# Side-chain replacements in a minibinder against a Hydrogenothermaceae nucleotidyltransferase domain-containing protein

The target was a nucleotidyltransferase domain-containing protein from Hydrogenothermaceae.

Target sequence: MELGDKQKVLKMKTSFRKYTKKEYMDMIGKAVERATNGRCIIIFFGSIVGERFSRTSDIDVAVYCGRKLSSYEILKIKEEINKLPILREVDLVDVGSITDIKFIESIMKGKIWKSMPELTKNLKKHLKSLEK

Starting minibinder sequence: GPIYELRDAVRVDAEGNEIPLTGLPPLVMEIPEENVPRLLAALGIPEPEEVQAMVQTDDEDDDDEAEVSLLVDGEHLYVAEFERVN

A model of the two together, with the target as the first chain:
């Protein structure tokens, strides 16, 4: 087939998605939940939960699984997030790897997307161990 | 349906810096997929091959503002802010 005779200008290909802020968090939360087999606390923090979620803000999500996660476990979570049809960067934080008490406390003021009572107890114990 | 007025737009470079787009023409429209070409034209973006558009509002019941992100040809990111007028 000659290009000249079929040279209708190809229409622009459009991928179109419409989401609320809550739907964004639900998509990301579910991806993290799949990657952690539902066994971890998931918290959104930073600008997405504040007054000034700007157009270029990264989405900050924290995960706590009761221990420090391995690099492989982190990669698996990031792979699930990367499958999502979103255009913002998602910054994943492993609470189990943080030693800065003030940083953990600021994360805990965020929006708890998934809570687990036994891990909440474990997290409080972790914070006490860092106070030494 | 909701009708929006274009208030502001930027191009986002590879380092995440916002570069304001100036000289934007007035644009008042609904934001369905078929109006993405009107937005691109208003932003001065010539003939892209491919666009990924993502529309964000705060909530189903709080759609007074909408943000539209446009990834053009897999490479160039633009963000437009709209305000509902009806």
């Amino acid at each position: 087939m000659e290009l000249g005779d079929k040279q209708k200008v190809l229409k622009m290909k459009t991928s179109f998605r419409k989401y609320t802020k809550k739907e964004y968090m639900d998509m990301i939360g579910k991806a993290v939940e799949r990657a952690t087999n539902g066994r971890c606390i998931i918290i959104f923090f930073g600008s997405i939960v504040g007054e000034r979620f700007s157009r270029t803000s990264d989405i900050d999500v924290a995960v706590y699984c009761g221990r420090k996660l391995s690099s492989y476990e982190i990669l698996k979570i990031k792979e699930e997030i990367n499958k999502l049809p979103i255009l913002r960067e998602v910054d994943l934080v492993d609470v189990g790897s943080i030693t800065d008490i003030k940083f953990i406390e600021s994360i805990m003021k965020g929006k708890i997307w998934k809570s687990m009572p036994e891990l909440t107890k474990n997290l409080k114990k972790h914070l006490k161990s860092l106070e030494k | 349906g909701p009708i929006y007025e274009l208030r502001d737009a930027v191009r986002v470079d590879a380092e995440g810096n916002e570069i304001p787009l100036t000289g934007l023409p007035p644009l008042v429209m609904e934001i369905p997929e078929e109006n993405v070409p009107r937005l691109l034209a208003a932003l001065g973006i010539p003939e892209p091959e491919e666009v990924q558009a993502m529309v964000q509002t705060d909530d189903e019941d709080d759609d007074d503002e909408a943000e539209v992100s446009l990834l053009v040809d897999g490479e160039h990111l633009y963000v437009a802010e709209f305000e509902r007028v009806n």

All structures and binding effects described here were predicted by computation, and none was measured.

## 1. V51→H + V55→Y

Both valines sat in binder strand 3, whose backbone paired with a target strand. V51 lay against target M12, and V55 against target F16 and K18. Following V51→H + V55→Y, the binder was predicted to bind more weakly than the starting design.

No reliable model of the complex emerged. Valine favors β-strands, so losing two may have disturbed the pairing, though neither replacement was tried alone.

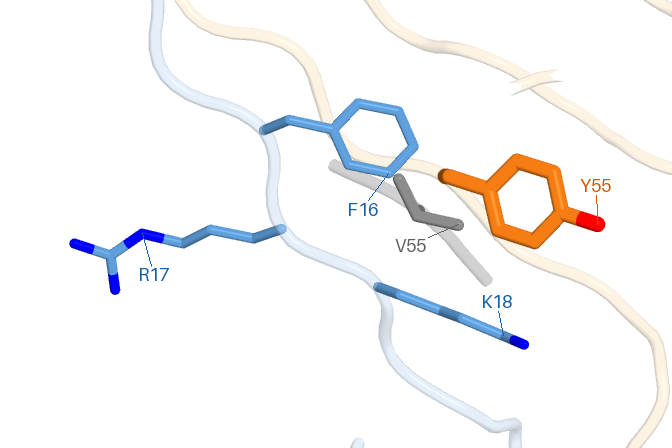
Binder V55→Y beside target F16, R17 and K18, with the old side chain in gray, the new one in orange and target residues in blue. Here and below, any dashes link polar atoms that lie close in one sampled model; the discussion ignores those that don't recur across predictions.

## 2. T57→S

Binder T57, at the end of strand 3, made backbone hydrogen bonds with target Y19 and K21. If T57→S was applied, binding was expected to go down.

The candidate could not be placed on the target with confidence. Serine keeps the hydroxyl but lacks threonine's branching methyl group, which may have helped hold the backbone extended.

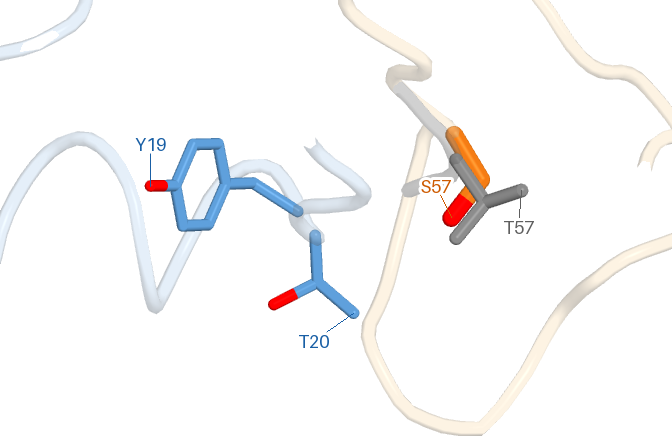
Binder T57→S near target Y19 and T20, overlaid on the earlier design's pose.

## 3. Q52→M + Q56→N

In binder strand 3, Q52 touched target S15 and L87, while Q56 touched target Y24. Q52→M + Q56→N: a worse binder, by prediction.

The binding geometry was uncertain, so contacts could not explain the loss. Asparagine is shorter than glutamine and less suited to strands, but the methionine could also have been responsible.

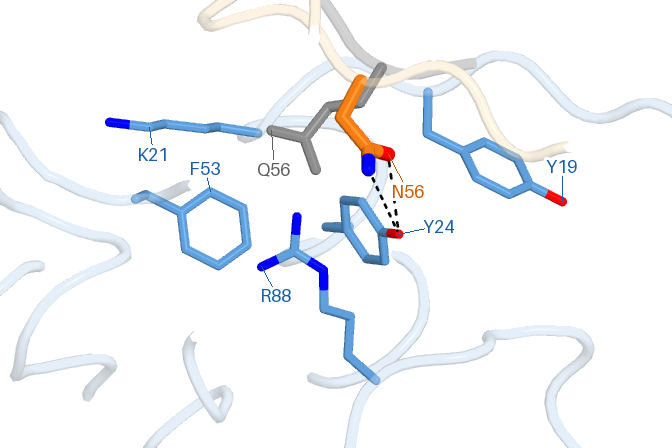
Binder Q56→N among target Y19, K21, Y24, F53 and R88.

## 4. M54→E

Binder M54, midway along strand 3, rested against target Y19, Y24 and I86. Compared with the best design so far, still the starting sequence, M54→E produced far tighter predicted binding and was carried forward.

E54 kept those neighbors, reached target L87, and formed hydrogen bonds to target Y24 and the L87 backbone. Although lined with aromatic and aliphatic residues, this site apparently held hydrogen-bond donors that a carboxylate could satisfy much better than methionine. Nearby, binder Q56 gained contact with target F53, while binder Q52 eased away from target S15.

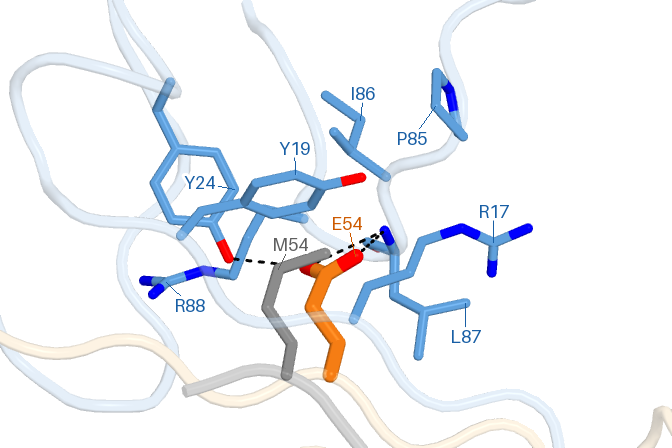
Binder M54→E surrounded by target R17, Y19, Y24, I86 and L87.

## 5. E18→Q + A53→W

Binder E18, in strand 2, formed a salt bridge with target R55 and a hydrogen bond to target T56. A53, in strand 3, paired with the backbone of target S15 and R17. If tested, E18→Q + A53→W was expected to come out behind the best design so far.

Q18 traded the glutamate's interactions for a hydrogen bond to the R55 backbone. W53 kept the strand pairing and leaned on target F16, but binder V36 lost its own contact with F16. Either the missing charge or crowding by tryptophan could have been the cause.

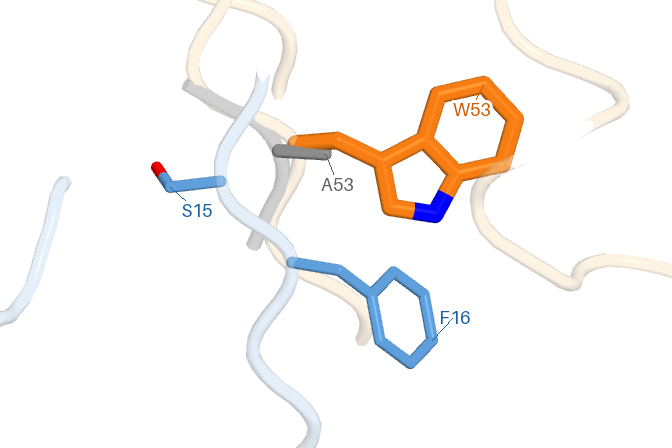
Binder A53→W next to target S15 and F16.

## 6. Q52→V + E60→P

Binder Q52 now only grazed target S15, R17 and L87, and E60, in the loop after strand 3, hardly reached target T20. Following Q52→V + E60→P, the binder was predicted to bind more strongly, and both replacements were kept alongside E54.

V52 settled against S15 and L87, P60 met T20, and binder E54 gained packing against R17. Valine plausibly supplied a compact, strand-favoring hydrophobic group, while proline may have stiffened the loop. Their separate shares of the gain remained unknown.

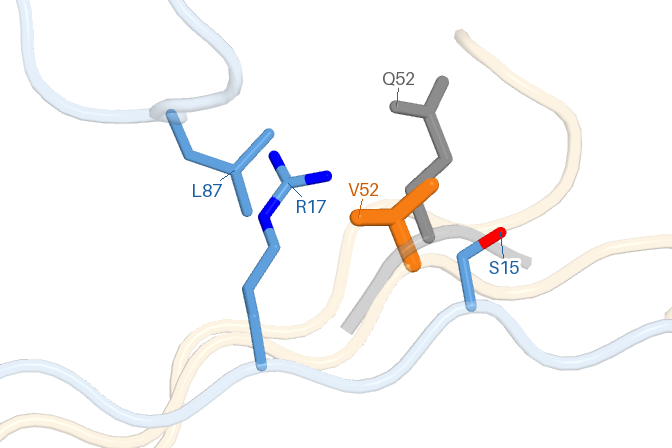
Binder Q52→V with target S15, R17 and L87.

## 7. P32→I + E81→N

Binder P32, just before helix 1, made marginal contact with target F16. E81, in strand 5, lay against target R55 and formed a salt bridge with it. If P32→I + E81→N was applied, binding was predicted to fall sharply.

No dependable binding mode was found. Asparagine removed a charge partner of R55, and losing proline may have loosened the entry into the helix; either could have mattered.

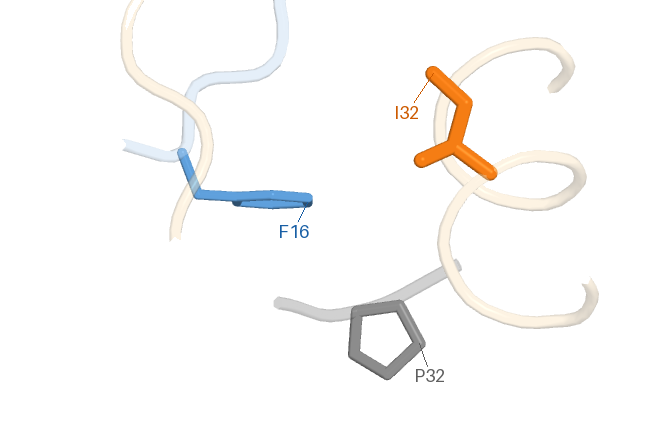
Binder P32→I near target F16, superimposed on the earlier design's pose.

## 8. P37→L + V55→M

Binder P37, in helix 1, touched target M12. V55 contacted target F16 and K18 while pairing with the backbone of target R17 and Y19. P37→L + V55→M: a poorer binder in the modelling.

Both new residues kept the same partners. Elsewhere, binder A53 and T57 gained contacts with F16 and K18 respectively, but binder V51 lost packing with M12, as did binder V10 and E18 with target R55. The larger side chains may have shifted the binder's seating.

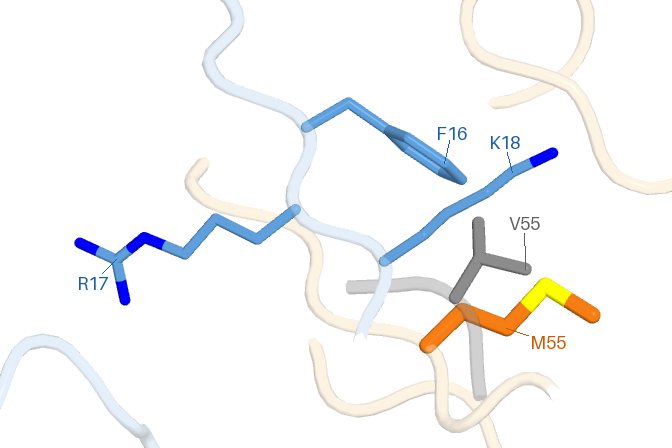
Binder V55→M alongside target F16, R17 and K18.

## 9. V52→F

Binder V52 sat against target S15 and L87. Compared with the best design so far, V52→F produced much looser computed binding.

F52 retained S15 but lost L87. Binder E54 also lost its packing and salt bridge with target R17, and binder E18 its packing with target R55. The ring was probably too bulky for this spot and disturbed the neighboring arginine, R17.

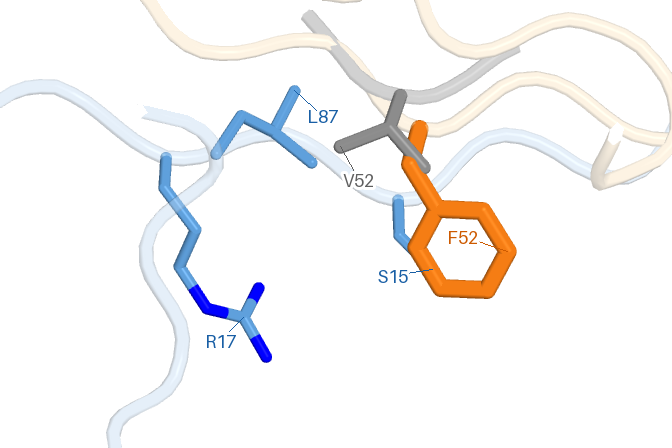
Binder V52→F among target S15, R17 and L87.

## 10. V79→Q + E81→W

Binder V79 and E81, both in strand 5, pressed against target R55, with E81 supplying an opposite charge. If tested, V79→Q + E81→W was expected to finish far behind the best design so far.

The modelled complex was too uncertain to interpret. The pair removed both a small hydrophobic support and a salt bridge, which plausibly dismantled the seat for R55.

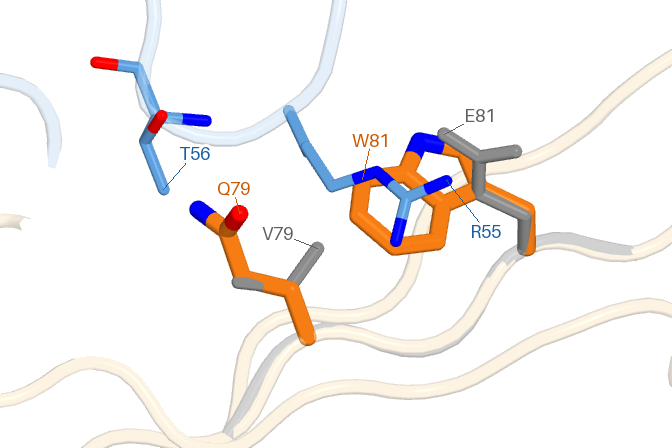
Binder V79→Q + E81→W near target R55 and T56, laid over the earlier design's pose.

## 11. E18→S

Binder E18 contacted target R55 and T56, with a salt bridge to the first and a hydrogen bond to the second. Following E18→S, the binder was predicted to bind about as strongly as before, and the replacement was not adopted.

S18 merely brushed T56. The lost interactions therefore seemed dispensable, perhaps because other acidic binder residues, D8 and E81, also served R55.

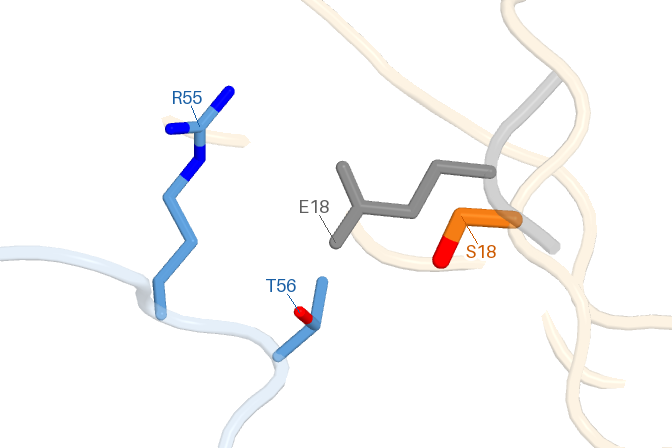
Binder E18→S beside target R55 and T56.

## 12. A53→W

Binder A53, hydrogen-bonded through its backbone to target S15 and R17, was this time replaced alone. If A53→W was applied, binding was expected to drop steeply.

W53 again preserved the pairing and reached target F16. However, binder E33 lost packing with target T14, and binder V10 and E18 with target R55. The large ring seemed to gain its local contact at the expense of the wider fit, suggesting that it had also hurt candidate 5.

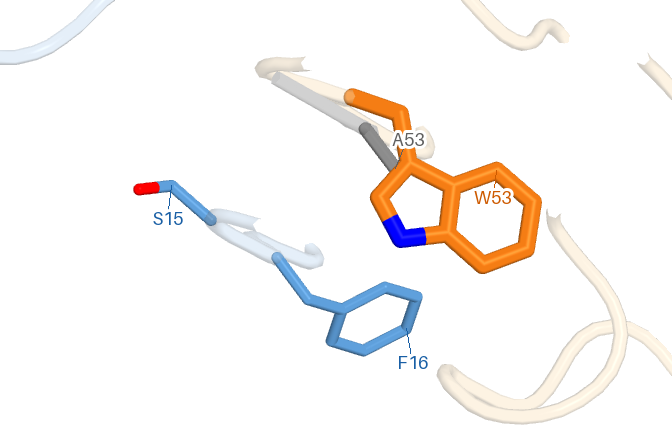
Binder A53→W with target S15 and F16.

## 13. V52→A + D58→T

Binder V52 touched target S15 and L87. D58, just past strand 3, held target K21 through packing, a backbone hydrogen bond and a salt bridge. V52→A + D58→T: a far worse binder, as computed.

Both new residues scarcely reached those partners, and binder V10 and E18 lost some of their hold on the target loop containing R55 and T56. Alanine was probably too small to fill valine's space, and threonine offered lysine no charge. The two effects could not be separated.

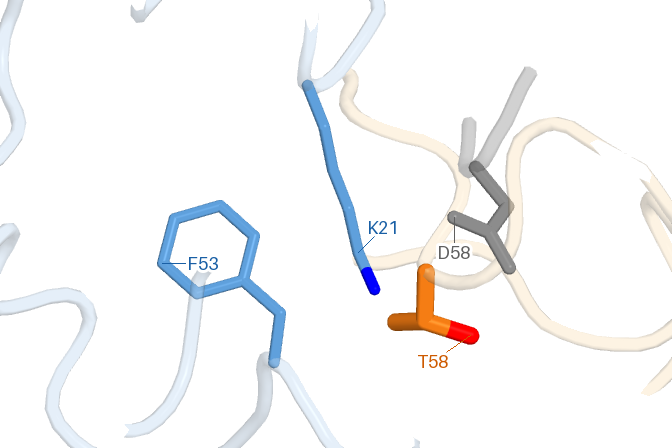
Binder D58→T near target K21 and F53.

## 14. E18→R + A53→D

Binder E18 engaged target R55 and T56, while A53 paired with the backbone on either side of target F16. Relative to the best design so far, E18→R + A53→D produced far looser predicted binding.

No trustworthy arrangement of the two chains emerged. Arginine might have repelled R55, a penalty the tolerated serine would have avoided. Aspartate, a poor strand former, might equally have been unwelcome beside the nonpolar F16.

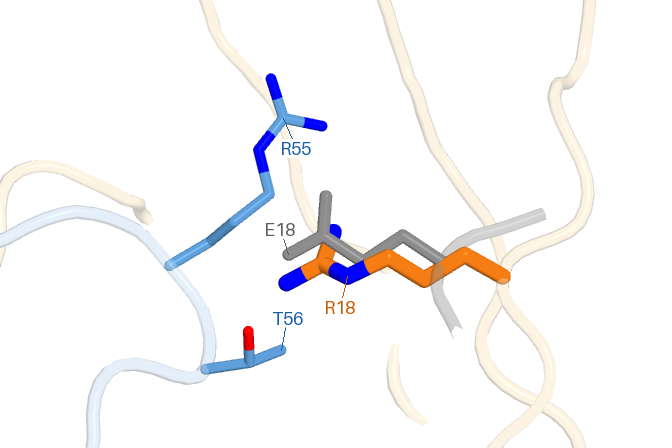
Binder E18→R by target R55 and T56, overlaid on the earlier design's pose.

## 15. E33→F + S69→N

Binder E33, in helix 1, lay against target T14 and F16, and S69, in strand 4, only skimmed target L87. If tested, E33→F + S69→N was predicted to trail the best design so far by a wide margin.

The candidate's placement was unresolved, leaving no contacts to explain the result. Phenylalanine may have crowded the target strand, or polar asparagine may have suited L87 poorly.

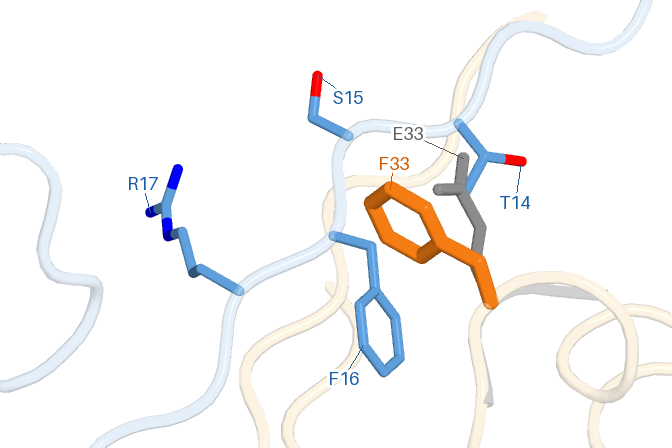
Binder E33→F near target T14, S15, F16 and R17, superimposed on the earlier design's pose.

## 16. E18→T + P32→M

Binder E18 contacted target R55 and T56, and P32 lay just within reach of target F16. Following E18→T + P32→M, the binder was predicted to bind far more weakly.

The complex could not be modelled confidently. Because serine had been tolerated at position 18 and both candidates lacking P32 fared badly, a structural role for the proline seemed plausible. It was never replaced alone, however.

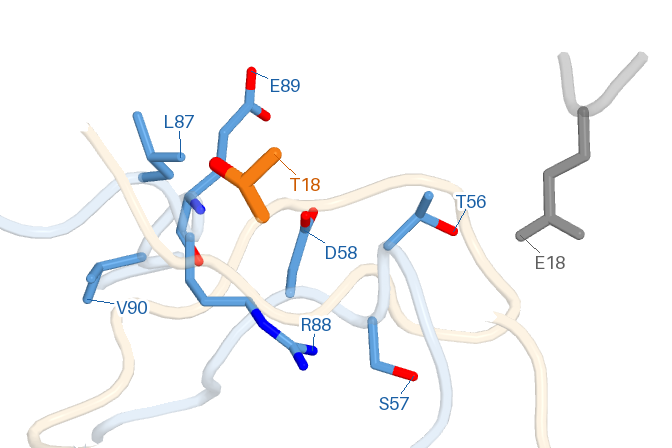
Binder E18→T laid over the earlier design's pose, with target T56, S57, D58, L87 and R88.

## 17. Q56→F + S69→M

Binder Q56 touched target Y24 and F53 and hydrogen-bonded to target R88, while S69 had only slight contact with target L87. If Q56→F + S69→M was applied, binding was expected to go up, and both replacements were kept.

F56 gave up the hydrogen bond but nestled against target T20, K21, Y24 and F53. M69 extended to L87 and R88. An aromatic ring likely suited the two aromatic neighbors, and flexible methionine could cover nonpolar surface that serine left open. Neither replacement could be credited individually.

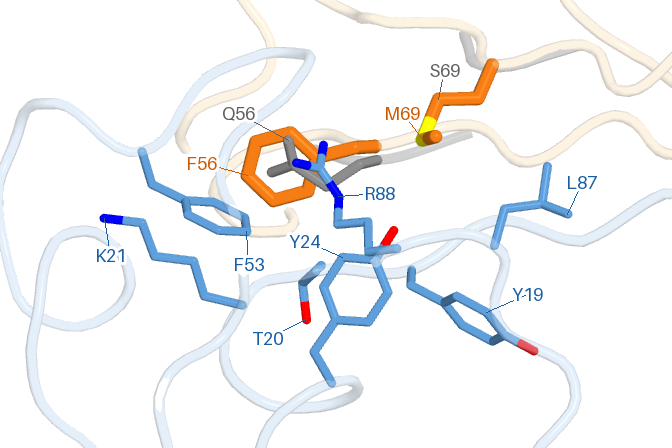
Binder Q56→F + S69→M among target T20, K21, Y24, F53, L87 and R88.

## The final design

Candidate 17 was the best overall, carrying Q52→V + M54→E + Q56→F + E60→P + S69→M. It was predicted to bind far better than the starting design, and its interface was modelled with confidence.

Final sequence: GPIYELRDAVRVDAEGNEIPLTGLPPLVMEIPEENVPRLLAALGIPEPEEVVAEVFTDDPDDDDEAEVMLLVDGEHLYVAEFERVN

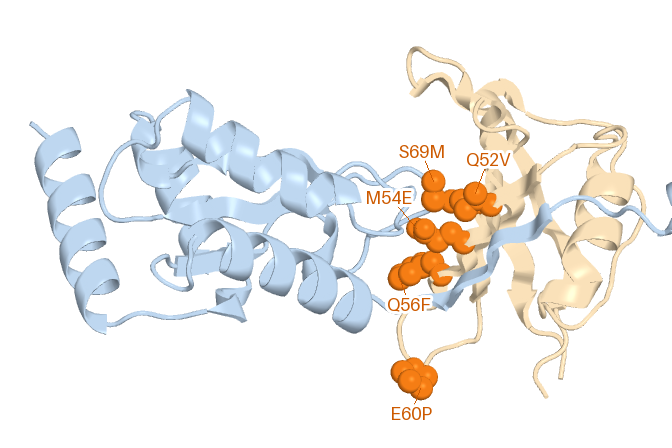
The whole final complex, with the target in pale blue, the binder in pale orange and side chains that differ from the start as orange spheres.

## What this target wanted from a binder

The predictions favored an extended binder segment, roughly positions 49 to 58, pairing its backbone with target K13 through K21. The clearest side-chain preference was glutamate at binder position 54, the only single replacement to bring a gain. It ended up hydrogen-bonded to target Y24 and the L87 backbone, with a salt bridge to target R17. Around it, the best design had compact residues: V51, V52, A53, V55 and T57.

Added nonpolar contact was favored where polar binder residues had left target surface uncovered. Valine at 52 with proline at 60 helped, as did phenylalanine at 56 with methionine at 69, although the evidence applied only to the pairs.

On the flanks, binder E33, V36, P37 and L40 in helix 1 covered target M12, T14 and F16. Acidic binder residues met basic target residues: D58 with K21, E67 with R88, and D8 and E81 with R55, which also rested on binder V10 and V79. Binder E18's salt bridge appeared optional.

The predictions argued most directly against large rings at binder positions 52 and 53 and against serine at 57. Paired replacements also suggested caution about enlarging V55, replacing P32, or removing the charge from D58 or E81. A new local contact was not favored when it came with losses across the rest of the interface.